Designing a nanobody against a crAss001_48 related protein

The site on this crAss001_48 related protein from Burkholderiales posed a mixed chemical problem. Its largely helical surface placed aromatic and aliphatic side chains beside long, charged ones, so a binder had to cover nonpolar patches without burying polar groups that lacked partners.

Target sequence: MTAGLMPHELRVVHEKNELDERLAKLNSFIAGEAFAKLDWEDSKLLVRQSGLMTQLQGVLADRIARFSAKK

Starting nanobody: QVQLQESGGGLVQAGGSLRLSCTYSGQTFNIGMAGWFRQAPGKERETVATIVIRLGVPQYADAVKGRFTISRDNAKDTVYLEMNSLKPEDTAVYYCASLSLFSRGSDWDNWGQGTQVTVSS

This is the structural model for those sequences.
């Protein structure tokens, strides 16, 4: 999938991969027992963070798909 | 904008059960959390339970743990509050609310009109 990509395109792939890992860890935390004990305000912020990271993940996936489609 | 409508309130004997429903409509794809709140006469509104919409993860106030269950049905754009082992002190107007992923305030973004729950002894 990364064959023939320009350096800046590879950086986007790398960014997406790191985001995937961080988002999975955040969602695991939200699904865990520690999240249920958080102050209501911190819970709201973490959920917002997860949602925004999910949206960015989708955008990066779309950008990467266009890199390959233009080859 | 999101619109919310509660239903299911009423009068019940102590020890009884009720299920509240909150149906949301409008731009619902941005809802990150939903919650149930209550306000008794002369008291401040308090959080009862919240749910993370995408993951289905609940949180509860200590006063209702083990008695109340929050759940959601994303296909129906509906959040539920199952209330069991009801006590007179659960008497209040119950409100549902939603939190947008993109708002920046500390307050919940949209509120229902409220539904009365009365628990008689």
């Amino acid at each position: 999938m990364t064959a023939g990509l320009m350096p800046h395109e590879l950086r986007v792939v790398h960014e997406k991969n790191e985001l995937d890992e961080r988002l999975a860890k955040l969602n695991s935390f939200i699904a865990g027992e520690a999240f249920a004990k958080l102050d209501w305000e911190d819970s709201k912020l973490l959920v917002r963070q997860s949602g925004l990271m999910t949206q960015l993940q989708g955008v990066l996936a779309d950008r990467i798909a266009r890199f390959s489609a233009k080859k | 904008q999101v619109q919310l409508q509660e239903s299911g309130g009423g009068l019940v004997q102590a020890g009884g059960s009720l299920r509240l429903s909150c149906t949301y409509s409008g731009q619902t794809f941005n809802i990150g959390m939903a919650g149930w709140f209550r306000q008794a006469p002369g008291k401040e509104r308090e959080t009862v339970a919240t749910i993370v919409i995408r993951l289905g993860v609940p949180q509860y106030a200590d006063a209702v743990k083990g008695r109340f269950t929050i759940s959601r049905d994303n296909a129906k754009d509906t959040v539920y509050l199952e209330m069991n082992s009801l006590k007179p002190e659960d008497t209040a107007v119950y409100y549902c609310a939603s939190l947008s992923l993109f708002s920046r305030g500390s307050d919940w973004d949209n509120w229902g009109q409220g539904t009365q729950v009365t628990v008689s002894s």

Numbering ran sequentially along each chain, with no antibody scheme. All complexes were computer models, and the outcomes drawn from them were predictions, not measurements. Each trial was made from and compared with the baseline, the best design up to that point.

Trial 1. T50E replaced a CDR2 threonine that rested against target W40. Predicted affinity was far lower, and no reliable binding mode emerged. A carboxylate was probably too costly to bury against the indole.

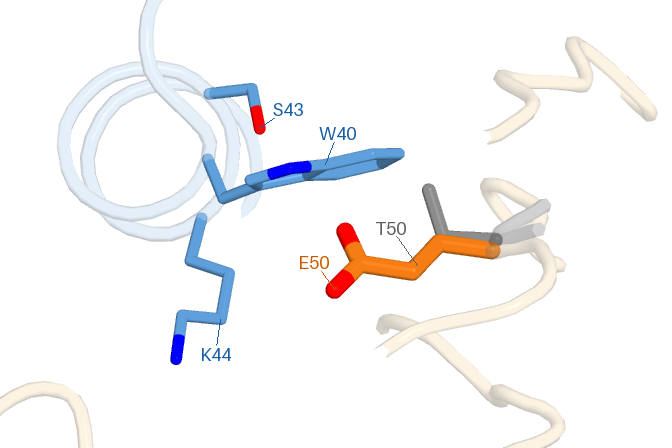
T50E near target W40, S43 and K44, with the old side chain gray, the new one orange and target residues blue. Here and below, any dashes link polar atoms that lie close in one sampled model; a bond that most other predictions lack is treated as absent in the text.

Trial 2. P58K changed a CDR2 proline that only grazed target A36. The variant scored below the baseline. Lysine made the same marginal contact, but binder R54 lost its hydrogen bond to target S50 and binder F102 left target L52. Proline may have helped hold the loop's shape.

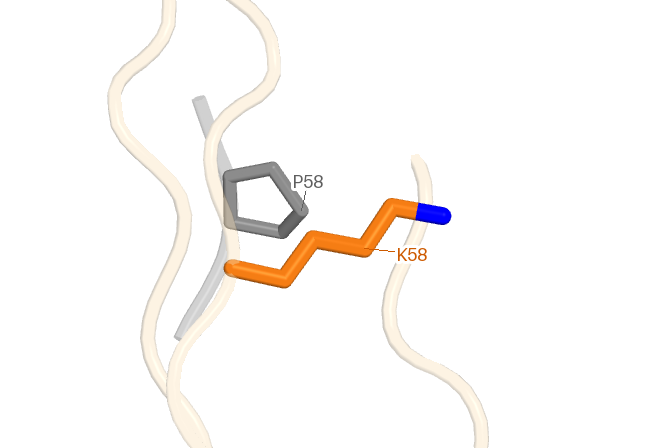
P58K, with no target residue close enough to draw.

Trial 3. T28I/R54S/L101V altered all three CDRs. T28 had no steady contact, R54 hydrogen-bonded to target N27 and S50, and L101 lay against target V47 and G51. Predicted affinity was higher, and this became the baseline. Neither I28 nor S54 engaged the target steadily, V101 met target R48 and G51, and binder S100 lost its backbone bond to R48. These contacts did not explain the gain, and no single replacement could be credited.

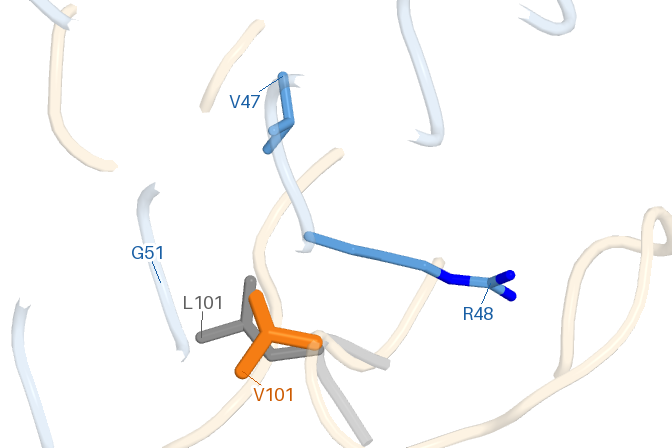
L101V beside target V47, R48 and G51.

Trial 4. V52K/V57K/V101E put charges in place of valines that touched target F35 and V47, A31 and F35, and R48 and G51, respectively. The predicted effect was strongly negative, with no dependable model of the complex. Burying charge in these packed positions was the likely cause, though the individual costs were unresolved.

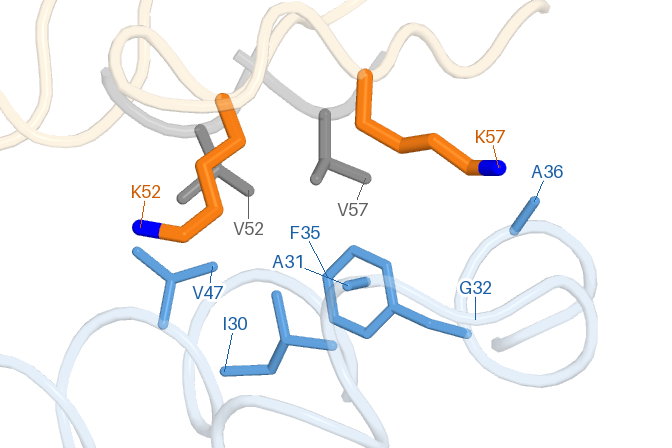
V52K and V57K among target I30, A31, F35 and V47.

Trial 5. G105F added a ring to a CDR3 glycine whose backbone hydrogen-bonded to target R48. Predicted affinity was essentially unchanged, and glycine stayed. F105 only brushed R48, but binder S106 gained a hydrogen bond to that arginine and binder V52 reached target I30, perhaps offsetting the loss.

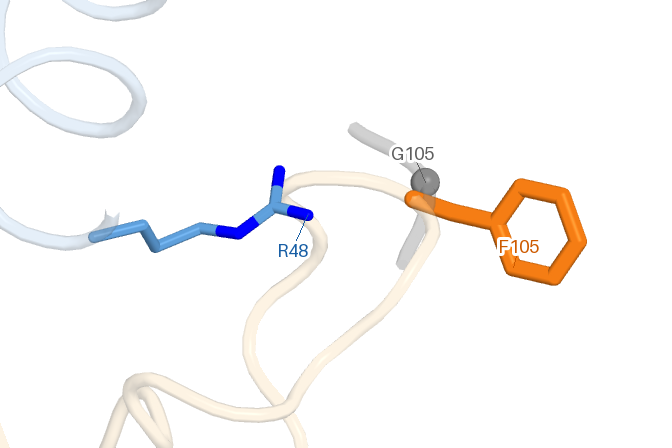
G105F beside target R48.

Trial 6. V57A shortened a CDR2 side chain lying against target A31 and F35. It scored above the baseline and was carried forward. A57 now contacted target I30, as did binder V52. The smaller residue probably let the loop settle more closely against this nonpolar patch.

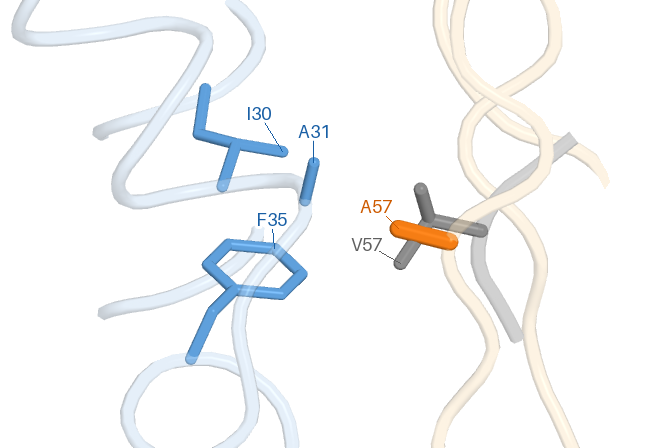
V57A near target I30, A31 and F35.

Trial 7. V101L restored the original CDR3 leucine where valine touched target G51. The predicted effect was neutral, so valine remained. Leucine also reached target V47, and binder S100 and S103 gained hydrogen bonds to target R48, without evident benefit. This hinted that the gain in trial 3 had come from the other replacements.

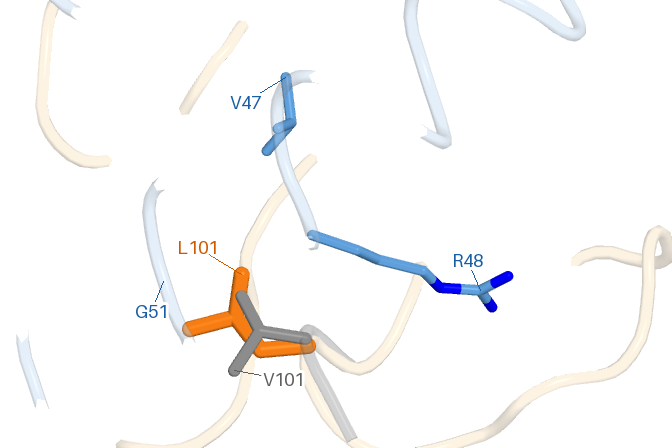
V101L beside target V47, R48 and G51.

Trial 8. F29S/A57V/P58A changed a CDR1 phenylalanine without steady target contact, the alanine against target I30 and the proline near target A36. Predicted affinity was lower. V57 returned to target A31 and F35, while S29 and A58 found no new partners. Reversing trial 6 plausibly contributed, although changes in loop shape could not be excluded.

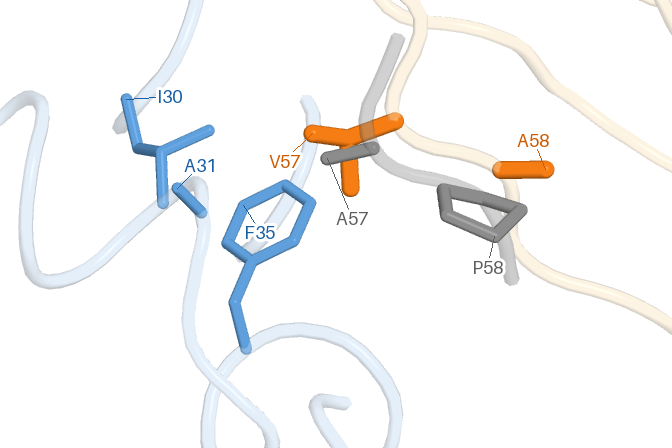
A57V and P58A near target I30, A31 and F35.

Trial 9. V101A trimmed the valine that covered target G51. The predicted effect was negative. Alanine merely skimmed target R48, G51 and L52, although binder F102 now contacted G51. A glycine leaves a hollow on a helix surface, and alanine was probably too small to fill it.

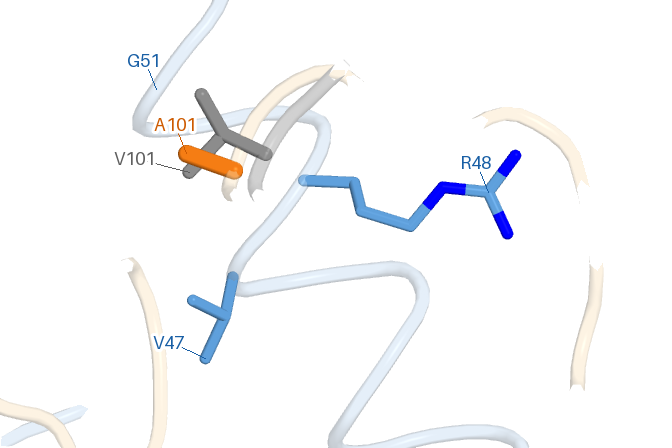
V101A near target V47, R48 and G51.

Trial 10. Q59S/S100G/S103N replaced polar residues in CDR2 and CDR3. Q59 hydrogen-bonded to target S43 and the backbone of F35, A36 and L38, while lying against F35, A36 and W40. Binder S100 grazed target R48, and the S103 backbone bonded to it. The variant scored far below the baseline and could not be placed reliably. Loss of the glutamine's network was a plausible cause, but was not isolated.

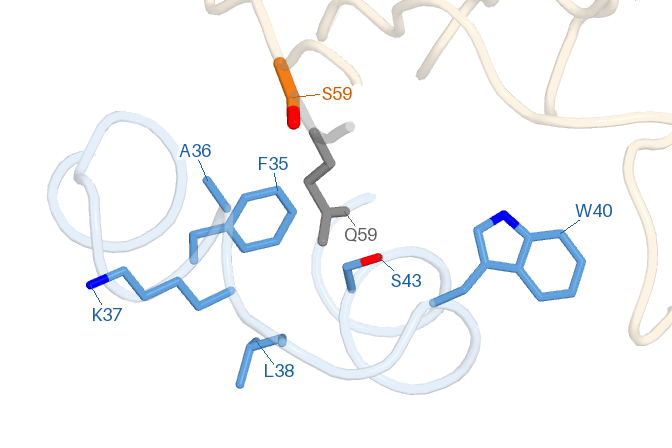
Q59S among target F35, A36, L38, W40 and S43.

Trial 11. G32V gave a side chain to a CDR1 glycine that scarcely reached target V47. The predicted effect was positive, making this the baseline. Valine packed against V47, probably filling empty space. Binder N30 gained a hydrogen bond to target Q55, and binder V101 and S103 gained packing with target L52 and R48, respectively. Meanwhile, binder F102 left Q55 and binder G105 lost its bond to R48.

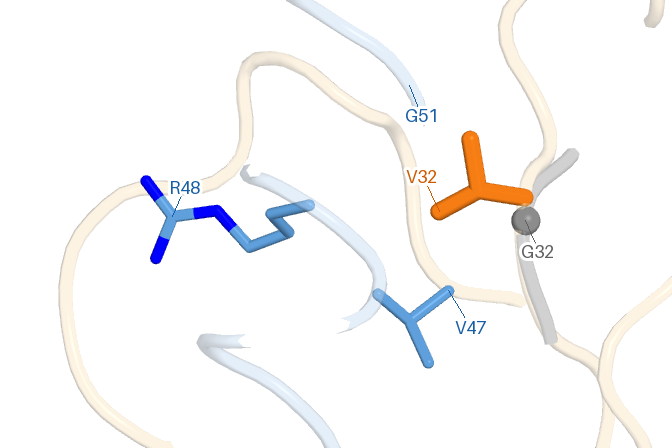
Binder G32V beside target V47, R48 and G51.

Trial 12. T50V exchanged a hydroxyl for a methyl on the residue against target W40. It scored level with the baseline and was not kept. Valine preserved the contact, suggesting that a compact, uncharged shape mattered more than the hydroxyl.

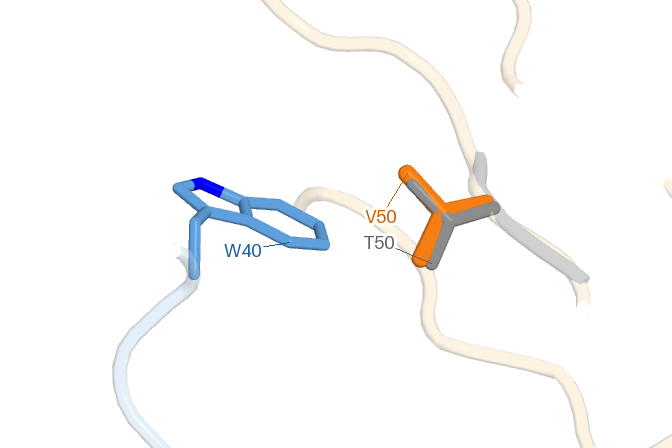
T50V beside target W40.

Trial 13. V32I lengthened the CDR1 valine resting on target V47. Predicted affinity hardly moved, and valine stayed. Isoleucine additionally reached target R48, but binder L99 and S103 lost their packing there, and binder N30 lost its bond to target Q55. The extra carbon seemed only to redistribute contacts.

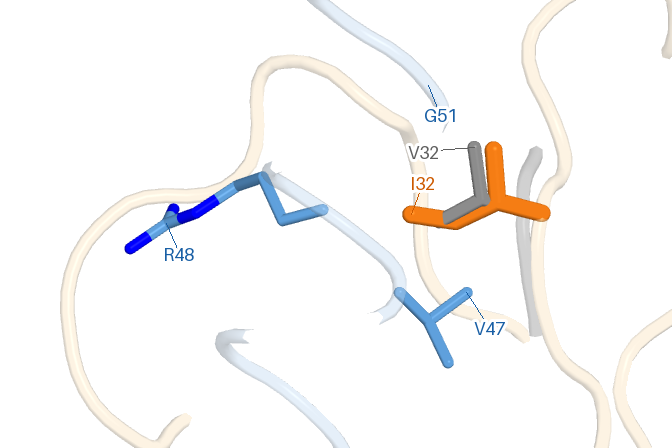
V32I near target V47, R48 and G51.

Trial 14. T50I/Q59S/R104Q changed the threonine against target W40, the glutamine bonded to target A36, L38 and S43, and a CDR3 arginine that brushed target R48. Predicted affinity was lower. I50 and Q104 kept their predecessors' contacts. S59 still touched W40 and bonded to A36 but lost the bonds to L38 and S43, and binder A57 left target I30. Serine was probably too short to span the site, although the other replacements may have contributed.

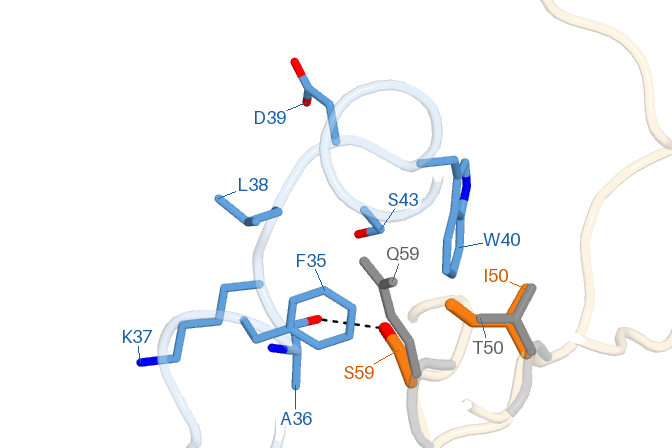
Q59S and T50I near target A36, L38, W40 and S43.

Trial 15. S100L enlarged a CDR3 serine in marginal contact with target R48. The predicted effect was negligible, and the baseline stood. The backbones of binder L100 and G105 bonded to R48, and binder F102 regained target Q55. Losing the binder's N30 hydrogen bond and S103 packing may have cancelled these gains.

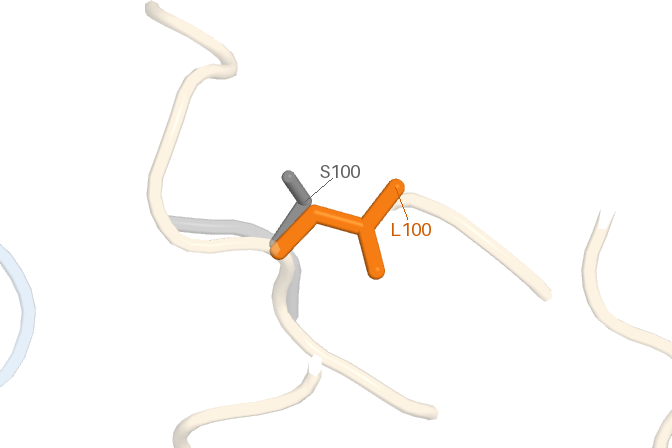
S100L, with no target residue near enough to show.

Trial 16. M33I/Q59I/V101I replaced the CDR1 methionine against target K44 and V47, the glutamine bonded to target A36, L38 and S43, and the valine against target G51 and L52. Predicted affinity was much lower, and no convincing complex formed in the model. An isoleucine side chain could not supply the glutamine's hydrogen bonds, a likely but unproven source of the loss.

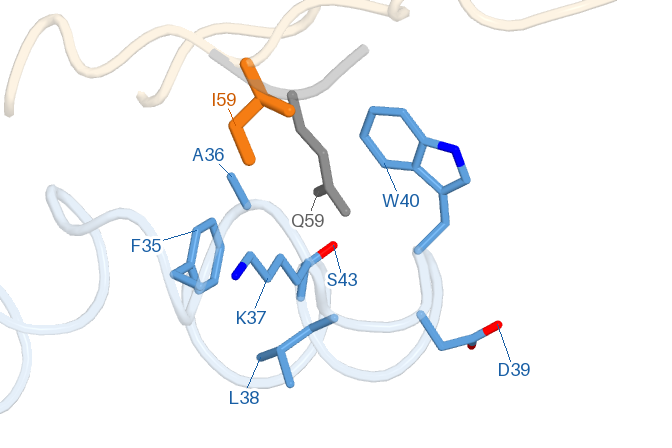
Q59I among target A36, L38, W40 and S43.

Trial 17. V101L was tried with binder V32 present and V101 touching target G51 and L52. It scored about even with the baseline, which was retained. Leucine extended to target R48 and Q55, and binder G105 regained its bond to R48, but the binder's N30 bond and S103 packing disappeared. Valine apparently provided enough bulk already.

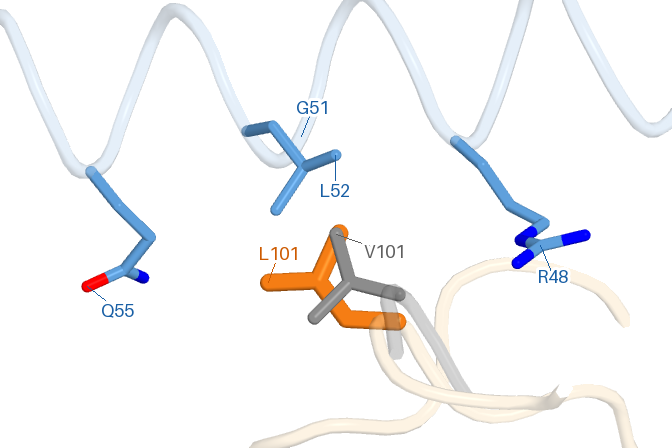
V101L beside target R48, G51, L52 and Q55.

Trial 18. A57F put an aromatic ring on the CDR2 alanine that touched target I30. It scored far below the baseline. Phenylalanine lay against target A31 and G32 instead, while binder Q59 gained packing and a backbone hydrogen bond with target F35. The ring probably kept the loop from seating closely, consistent with alanine's advantage over valine.

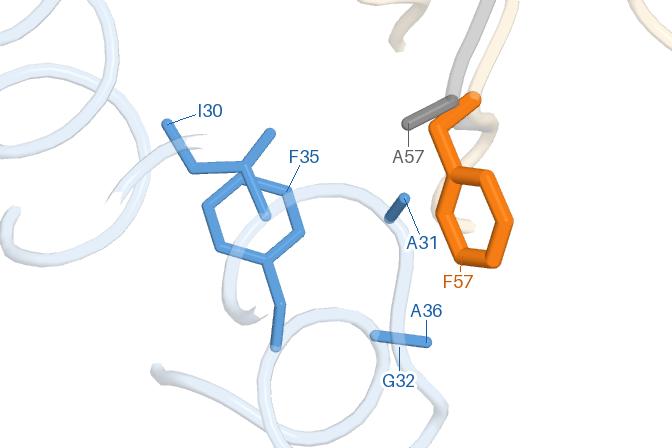
A57F among target I30, A31, G32, F35 and A36.

The best design overall came from trial 11 and carried T28I/G32V/R54S/V57A/L101V. Its predicted affinity was far higher than that of the starting nanobody, and its interface was modeled with confidence.

Final nanobody: QVQLQESGGGLVQAGGSLRLSCTYSGQIFNIVMAGWFRQAPGKERETVATIVISLGAPQYADAVKGRFTISRDNAKDTVYLEMNSLKPEDTAVYYCASLSVFSRGSDWDNWGQGTQVTVSS

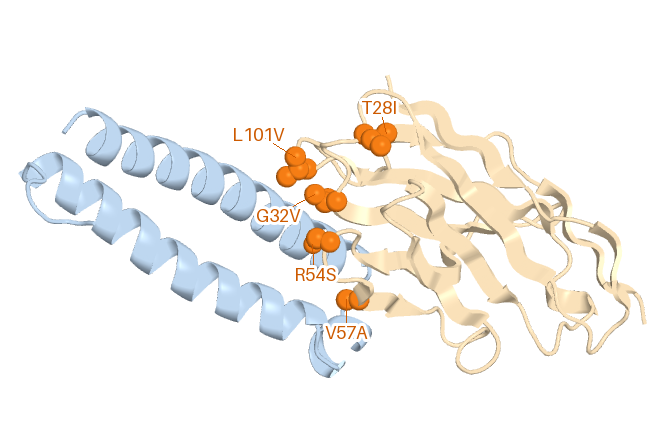
The final complex, with the target pale blue, the binder pale orange and side chains that differ from the start as orange spheres.

The predictions favored nonpolar side chains sized to their sites: alanine at binder position 57 against target I30, valine or isoleucine at 32 against target V47, valine or leucine at 101 over target G51, and threonine or valine at 50 against target W40. Binder M33, T47, V52, L55, L99, F102 and W108 completed the packing, though none was tested alone. Hydrogen bonds ran from binder Q59 to target A36, L38 and S43, from binder N30 to target Q55, and from the binder's S103 and S106 backbones to target R48 and K44. Every variant lacking Q59 scored below its baseline, although always with other replacements present.

The predictions disfavored glutamate at binder position 50, added charges across 52, 57 and 101, bulk at 57, lysine in place of P58, and too little side chain at 32 or 101. At those last two positions valine was enough, and a larger residue brought no further predicted affinity.